# Design review: a nanobody against a (2Fe-2S) ferredoxin domain-containing protein

The target was a (2Fe-2S) ferredoxin domain-containing protein.

Target sequence: MSPAPAARPCTLVVCRGCCCGDPGKHPGTDHAGHLARLRAAAAGSGGGFAVRTSECLGPCGQANIVVVQPSREGRSRGGRPAWVGFALDDASLDDILTWAEAGGPGLAEPPPALTLQLVDPRQS

Starting nanobody, numbered sequentially along the chain: EVQLVESGGGLVQPGRSLTLSCAASGSPISNDIMGWYRQAPGKQRELVAAINSTRTLYADSVKGRFTISRDNAKNSIYLQMNSLRPEDTALYYCARKSAYYYYFPYWGQGTQVTVSS

The two are predicted to dock like this:
Amino acid sequence: MSPAPAARPCTLVVCRGCCCGDPGKHPGTDHAGHLARLRAAAAGSGGGFAVRTSECLGPCGQANIVVVQPSREGRSRGGRPAWVGFALDDASLDDILTWAEAGGPGLAEPPPALTLQLVDPRQS
Amino acid sequence: EVQLVESGGGLVQPGRSLTLSCAASGSPISNDIMGWYRQAPGKQRELVAAINSTRTLYADSVKGRFTISRDNAKNSIYLQMNSLRPEDTALYYCARKSAYYYYFPYWGQGTQVTVSS
């Protein structure tokens, strides 16, 4: 495999810790299954997007949180990190994956249903 | 000019209900995201409920008690608040954004809800 400088791909930063991924708070959500599904999709994307976890990405009232970070190209086109709150059901994950697979912020518009869940981290 | 006018606030006893209304002027709200936020004294403003063309979203603290709805013909949204508690006491704001904004640029002046014995 030739060594090319890897531009940072679109990256899903999945909150796990604090109130995110807590089966006590959200017992109807398969938290481990959701993370596994996102990781499997990233692995299958051939470097099209990446997944990592982080603790405490936002207020507990917006859990579960996934931040969709633009790729380097997406950022150069004006894409900014997007905070997806309330990522608790399969439909939310479907939309997040669709957006990441299309290139993410700056390269694609978010799916319309996901726009309800785009939150401003400066507002609760 | 875009304006949002809230109404329906008041003083009520715990366990009672209120309906808040927000009338929007200007362009139709049908493709916008509308929301209700509240701010209690000394606290940060927090999301209560939001609605777009296909989905609704609720804060955990109000789920099952509050219902947001939209009437495109009246260019208005509503918040039905049932089983009110003293901790629901706050200034309630209507907010509006286009579907592609990450934040709400348009806000009303608020309507006060006070829940006390």

All structures and binding outcomes here were computed, and none was measured.

## CDR3 and CDR1 beside target Thr115

The first design made the change K97R in the binder's CDR3, and predicted binding stayed about the same. Lys97 had hydrogen-bonded to the backbone of target Leu118, whereas arginine reached the backbone of target Thr115. One bond apparently replaced the other, and the starting nanobody remained the current lead.

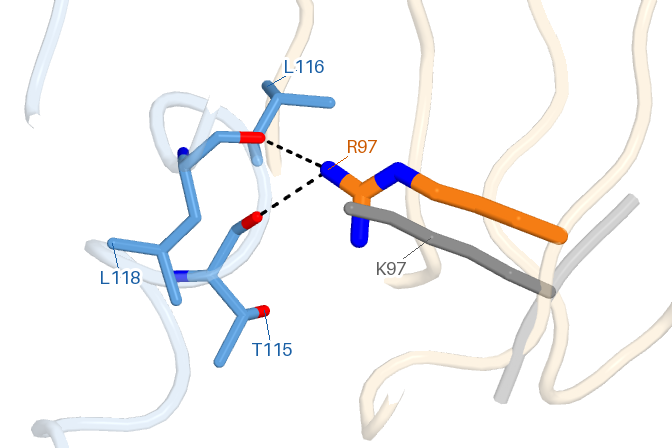
K97R near target Thr115, Leu116 and Leu118, with the old side chain gray, the new one orange and target residues blue. In every panel, a dashed line is a polar contact in that particular model; the text follows the consensus of the predictions, so the two can differ.

Given I33Q in CDR1, the design was expected to fall short of the current lead. Ile33 had rested against target Thr115 and Leu116, and with glutamine the binder could not be placed reliably. A polar amide probably suited that largely nonpolar patch less well.

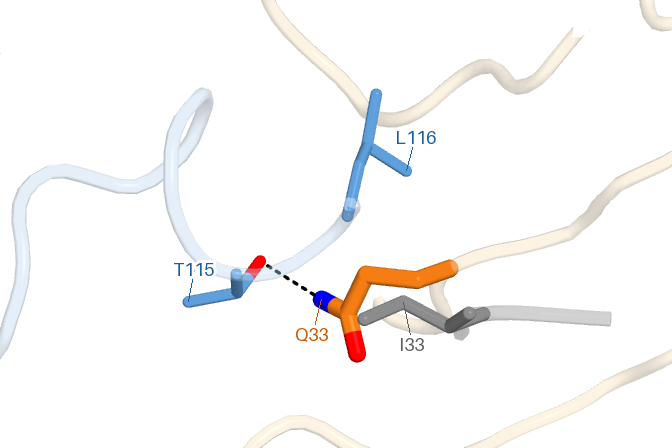
I33Q beside target Thr115 and Leu116.

If A99H was made in CDR3, the binder was predicted to bind about equally well. Alanine had only grazed target Thr115, and histidine only grazed target Glu109. Neither appeared to contribute much, and the change was not kept.

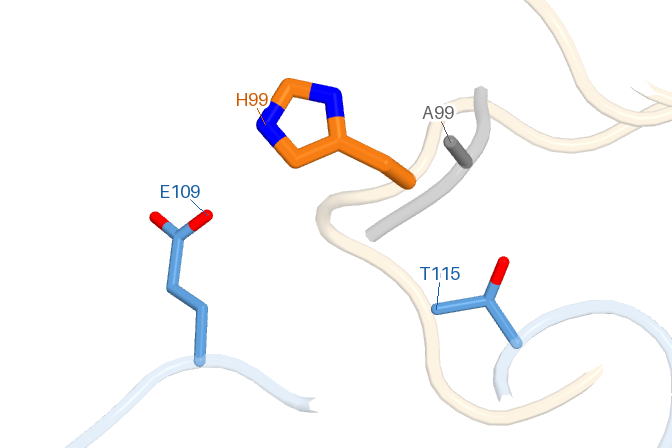
A99H with target Glu109 and Thr115.

## CDR2 against the helix around target Leu116

With R55K in CDR2, the modelled binder plausibly bound about as well as before. Arginine had formed a salt bridge with target Asp95, hydrogen-bonded to Gln117 and leaned on Ala113. Lysine kept only the Ala113 contact, and binder Asp60 lost its hydrogen bond to target His26. Those polar links seemed dispensable in this pose, but the current lead stayed unchanged.

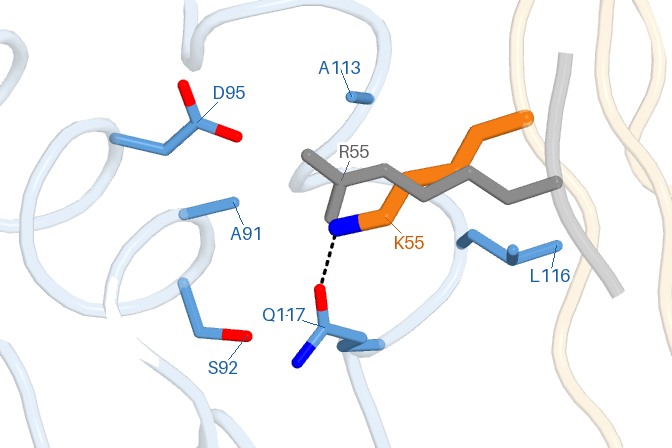
R55K among target Asp95, Ala113 and Gln117.

With N52D in CDR2, predicted binding was stronger than for the current lead. Aspartate lay against target Leu116 as asparagine had, but the pose shifted. In the binder's framework, Glu46 now met target Pro59, and Leu47 gained packing and a backbone hydrogen bond with target Gln62. Binder Arg55 lost its salt bridge to target Asp95, and binder Tyr102 left target Leu118. The gain may have come from the new framework contacts, although the local contacts did not explain why the added charge moved the binder. This design became the current lead.

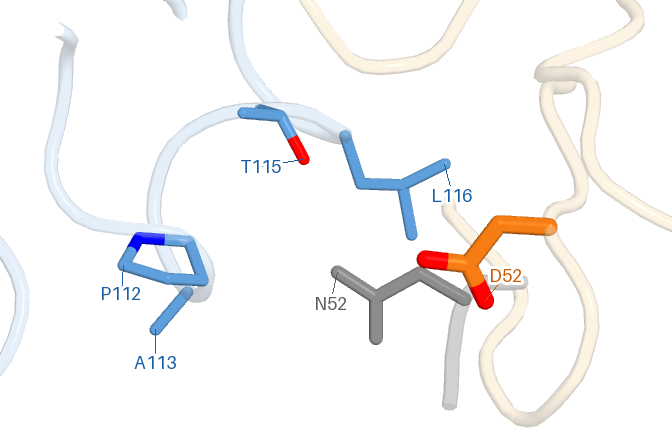
N52D near target Pro112, Ala113, Thr115 and Leu116.

D52T, at the same position, seemed to diminish predicted affinity sharply. Aspartate's contact with target Leu116 gave way to a complex with no dependable arrangement. Threonine branches closer to the backbone than aspartate or asparagine, so shape may have mattered as well as charge. Asp52 was retained.

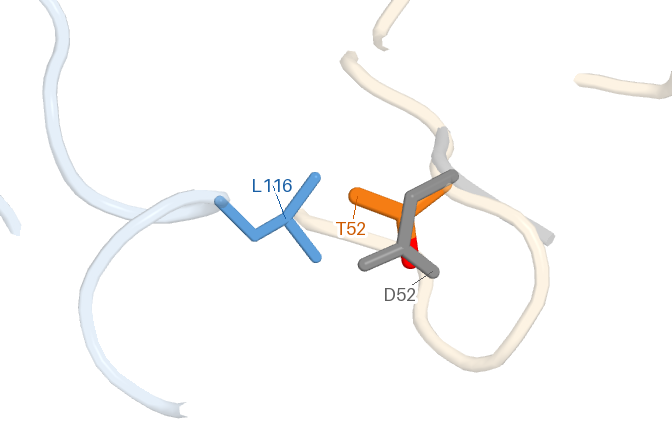
D52T beside target Leu116, with the variant laid onto the earlier pose.

## CDR3 at target Arg80 and Asp120

When Y103W was applied in CDR3, binding was predicted to weaken greatly. Tyr103 had lain against target Arg80 and Asp120, while the tryptophan design found no convincing placement. The larger ring may not have fitted between these target loops.

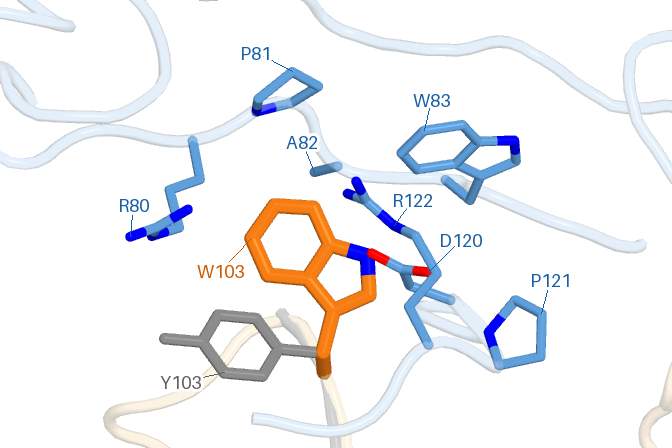
Y103W overlaid on the earlier pose, near target Arg80, Pro81 and Asp120.

## CDR2 across target Phe86 and the helix

Given L57I in CDR2, the design was expected to fall far short of the current lead. Leu57 had nestled against target Phe86, Leu116 and Gln117, and isoleucine left the pose uncertain. Because the two are similarly sized and hydrophobic, the likely problem was where the side chain branched.

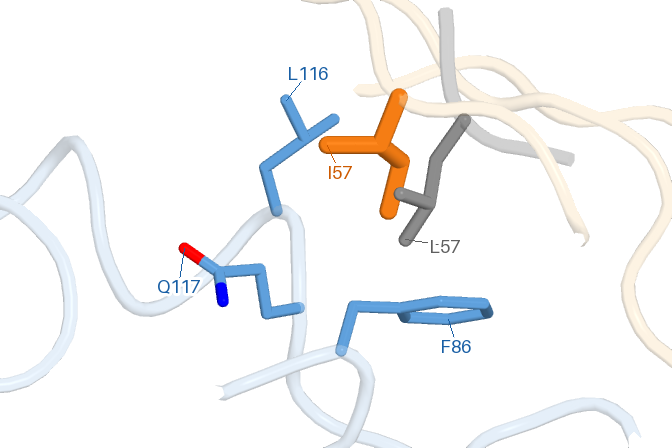
L57I with target Phe86, Leu116 and Gln117.

If R55T was made in CDR2, the binder was predicted to bind far worse. In the current lead, Arg55 hydrogen-bonded to the backbone of target Ala113 and lay along Ala113 and Leu116. Threonine gave no trustworthy pose and was probably too short to make those contacts.

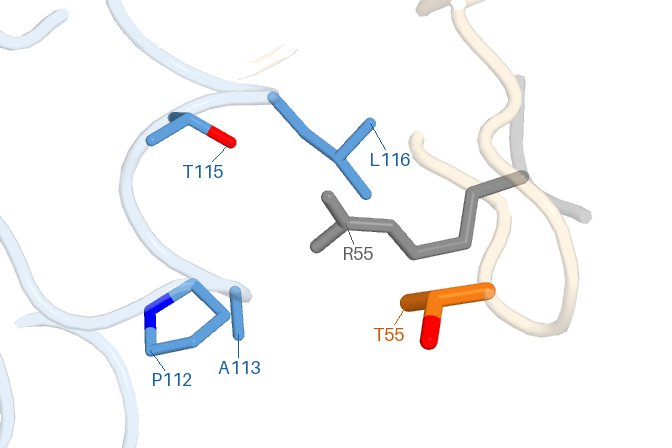
R55T near target Pro112, Ala113 and Leu116.

With R55N instead, the modelled binder plausibly bound far worse, and its position on the target was unresolved. Asparagine can donate a hydrogen bond but lacks arginine's reach toward target Ala113. Lysine's earlier tolerance also suggested a need for a long, positive side chain, though that test preceded the pose shift.

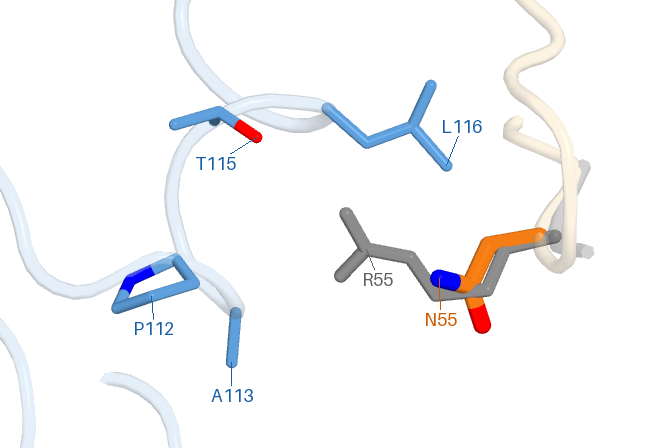
R55N superimposed on the earlier pose, near target Ala113 and Leu116.

With L57V in CDR2, computed binding was much weaker than for the current lead. No reliable pose emerged to replace leucine's fit against target Phe86, Leu116 and Gln117. Valine is shorter and shares isoleucine's early branch, which again pointed to leucine's particular shape.

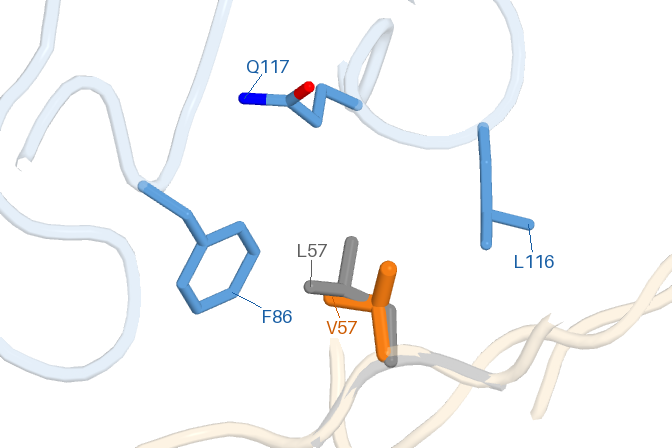
L57V laid onto the earlier pose, with target Phe86, Leu116 and Gln117.

## CDR3 along the target's C-terminal stretch

F104N in CDR3 seemed to cut predicted affinity severely. Phe104 had only brushed target Leu118, Asp120, Arg122 and Gln123, yet the asparagine design could not be positioned with confidence. Such light contacts did not explain the loss, though the ring may have supported the binder's own loop.

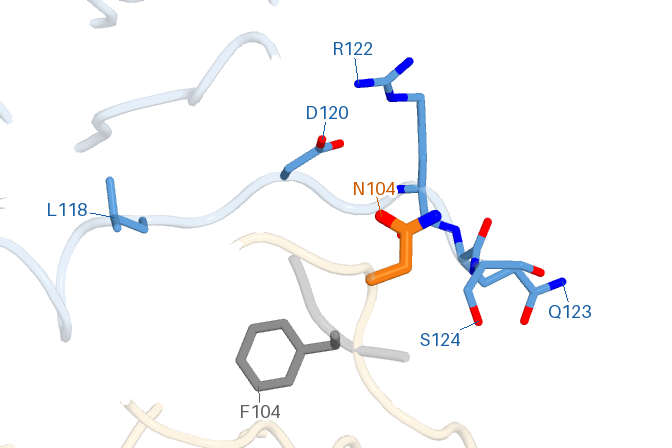
F104N overlaid on the earlier pose, near target Leu118, Asp120, Arg122 and Gln123.

When F104Y was applied instead, binding was predicted to strengthen greatly. Where phenylalanine had made glancing contact, Tyr104 formed a backbone hydrogen bond with target Asp120. Binder Tyr37, in the framework, also settled against Asp120 and bonded to its backbone, and binder Arg55 gained a bond to the backbone of target Pro112. Binder Tyr103 and Trp107 gave up packing on target Asp120 and Gln123, respectively. Keeping the ring while adding a hydroxyl may have reseated this region, since no direct bond from that hydroxyl to the target was evident. This design, carrying N52D and F104Y, became the current lead.

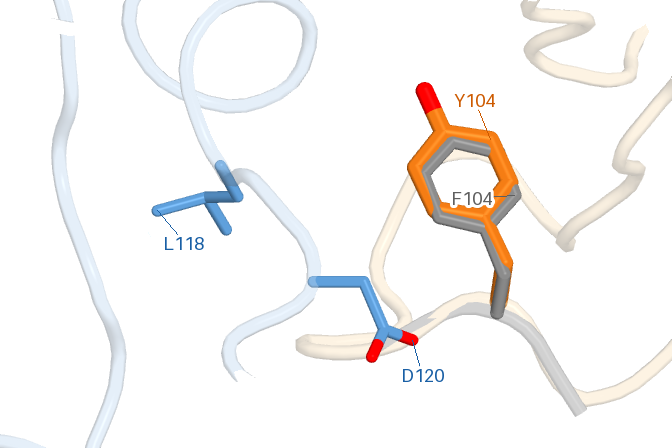
F104Y beside target Leu118 and Asp120.

Given Y103R next door, the design was expected to fall far below the current lead. Tyr103 now sat against target Arg80 and Pro121 and hydrogen-bonded to the backbone of Pro81. Arginine yielded no credible pose, perhaps because it removed the ring and brought a positive charge near target Arg80.

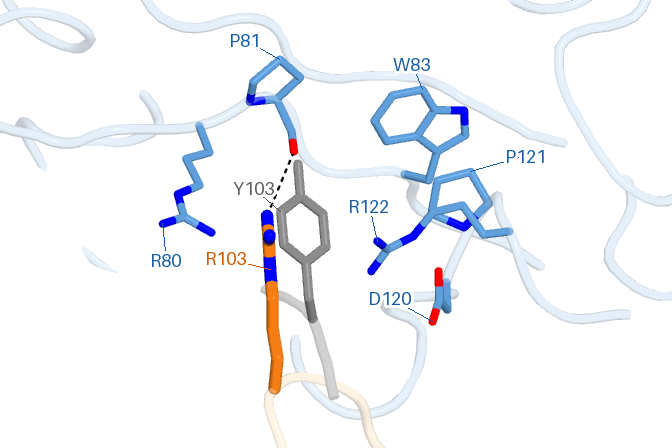
Y103R among target Arg80, Pro81 and Pro121.

## CDR1 and CDR3 from target Thr115 to Pro121

If I33Q was made in CDR1 of this lead, the binder was predicted to bind worse. Glutamine kept isoleucine's contacts with target Thr115 and Leu116 and added a hydrogen bond to Thr115, while binder Asp60 gained packing on target His26. However, binder Arg55 and Lys97 lost their bonds to the backbone of target Pro112 and Leu118, respectively, and binder Tyr102 left target Gly79. The new contacts apparently did not repay those losses.

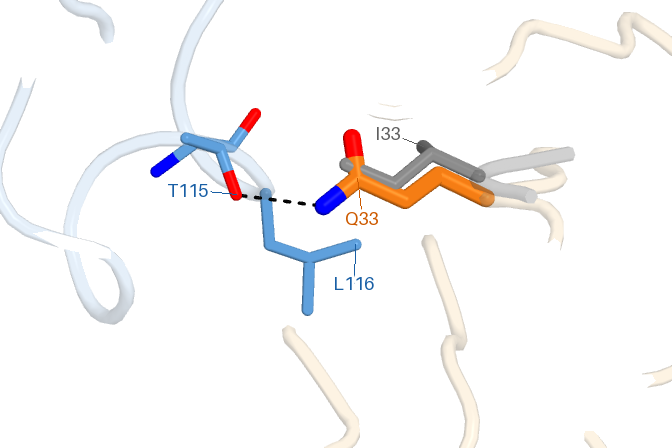
I33Q with target Thr115 and Leu116.

With K97R in CDR3 of the same lead, the modelled binder plausibly bound far worse. Lys97 had bonded to the backbone of target Thr115 and Leu118, whereas arginine merely rested on Thr115. The binder also lost the Arg55 bond to target Pro112, Tyr102's contact with target Gly79 and Tyr103's with target Pro121. A change that was neutral at the start had become costly, possibly because the rearranged interface no longer accommodated arginine's broader tip.

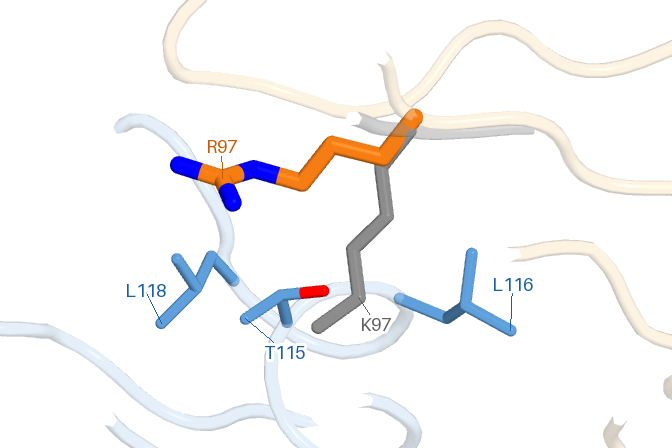
K97R near target Thr115, Leu116 and Leu118, with the old binder laid onto the new pose.

With Y103S in CDR3, predicted binding was far weaker than for the current lead. The serine design had no well-defined pose. Its hydroxyl was probably too close to the binder's backbone to reach target Pro81, and it had no ring to cover target Arg80 and Pro121.

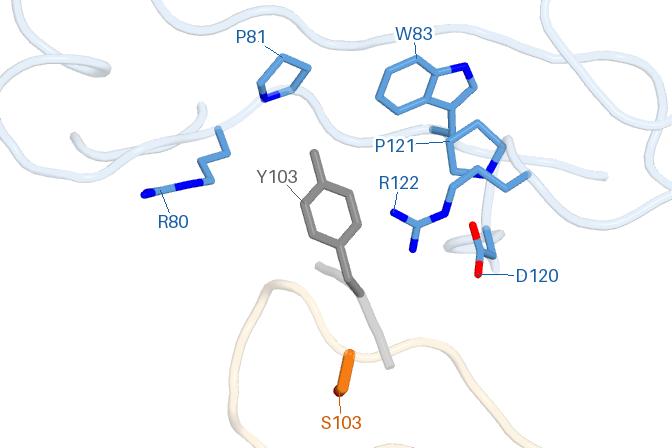
Y103S near target Arg80, Pro81 and Pro121.

## The whole interface

The best design carried N52D and F104Y. It was predicted to bind far better than the starting nanobody, with moderate confidence in its modelled interface.

Final sequence: EVQLVESGGGLVQPGRSLTLSCAASGSPISNDIMGWYRQAPGKQRELVAAIDSTRTLYADSVKGRFTISRDNAKNSIYLQMNSLRPEDTALYYCARKSAYYYYYPYWGQGTQVTVSS

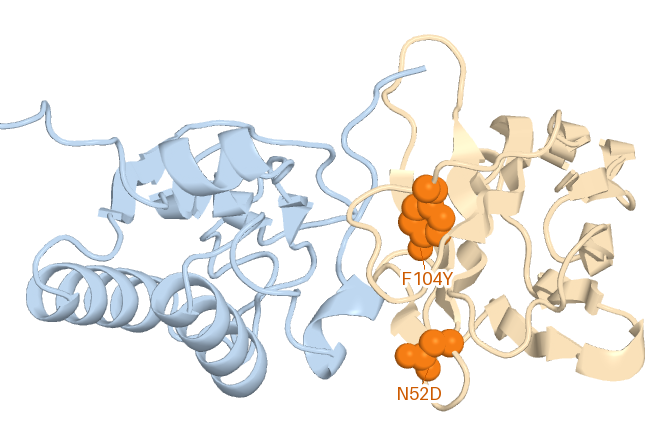
The final complex, with the target pale blue, the binder pale orange and the side chains changed by N52D and F104Y as orange spheres.

The predictions favored a binder that surrounded target Leu116 with Ile33, Ala50, Asp52, Arg55 and Leu57. Position 33 preferred nonpolar isoleucine to glutamine, 52 preferred aspartate, 55 a long positive side chain, and 57 leucine specifically. Toward the target's C-terminus, they favored binder Lys97 for backbone hydrogen bonds, Tyr103 against target Arg80 and Pro121, and Tyr104 alongside Tyr37 at target Asp120. Binder Leu47 and Tyr102 also made broad contacts but were never varied.

The predictions disfavored side chains branched near the backbone at binder positions 52 and 57, short ones at 55, loss of the ring at 104, and tryptophan, arginine or serine at 103. They also disfavored arginine at 97 once N52D and F104Y were present, so a change tolerated in one lead needed checking again in the next.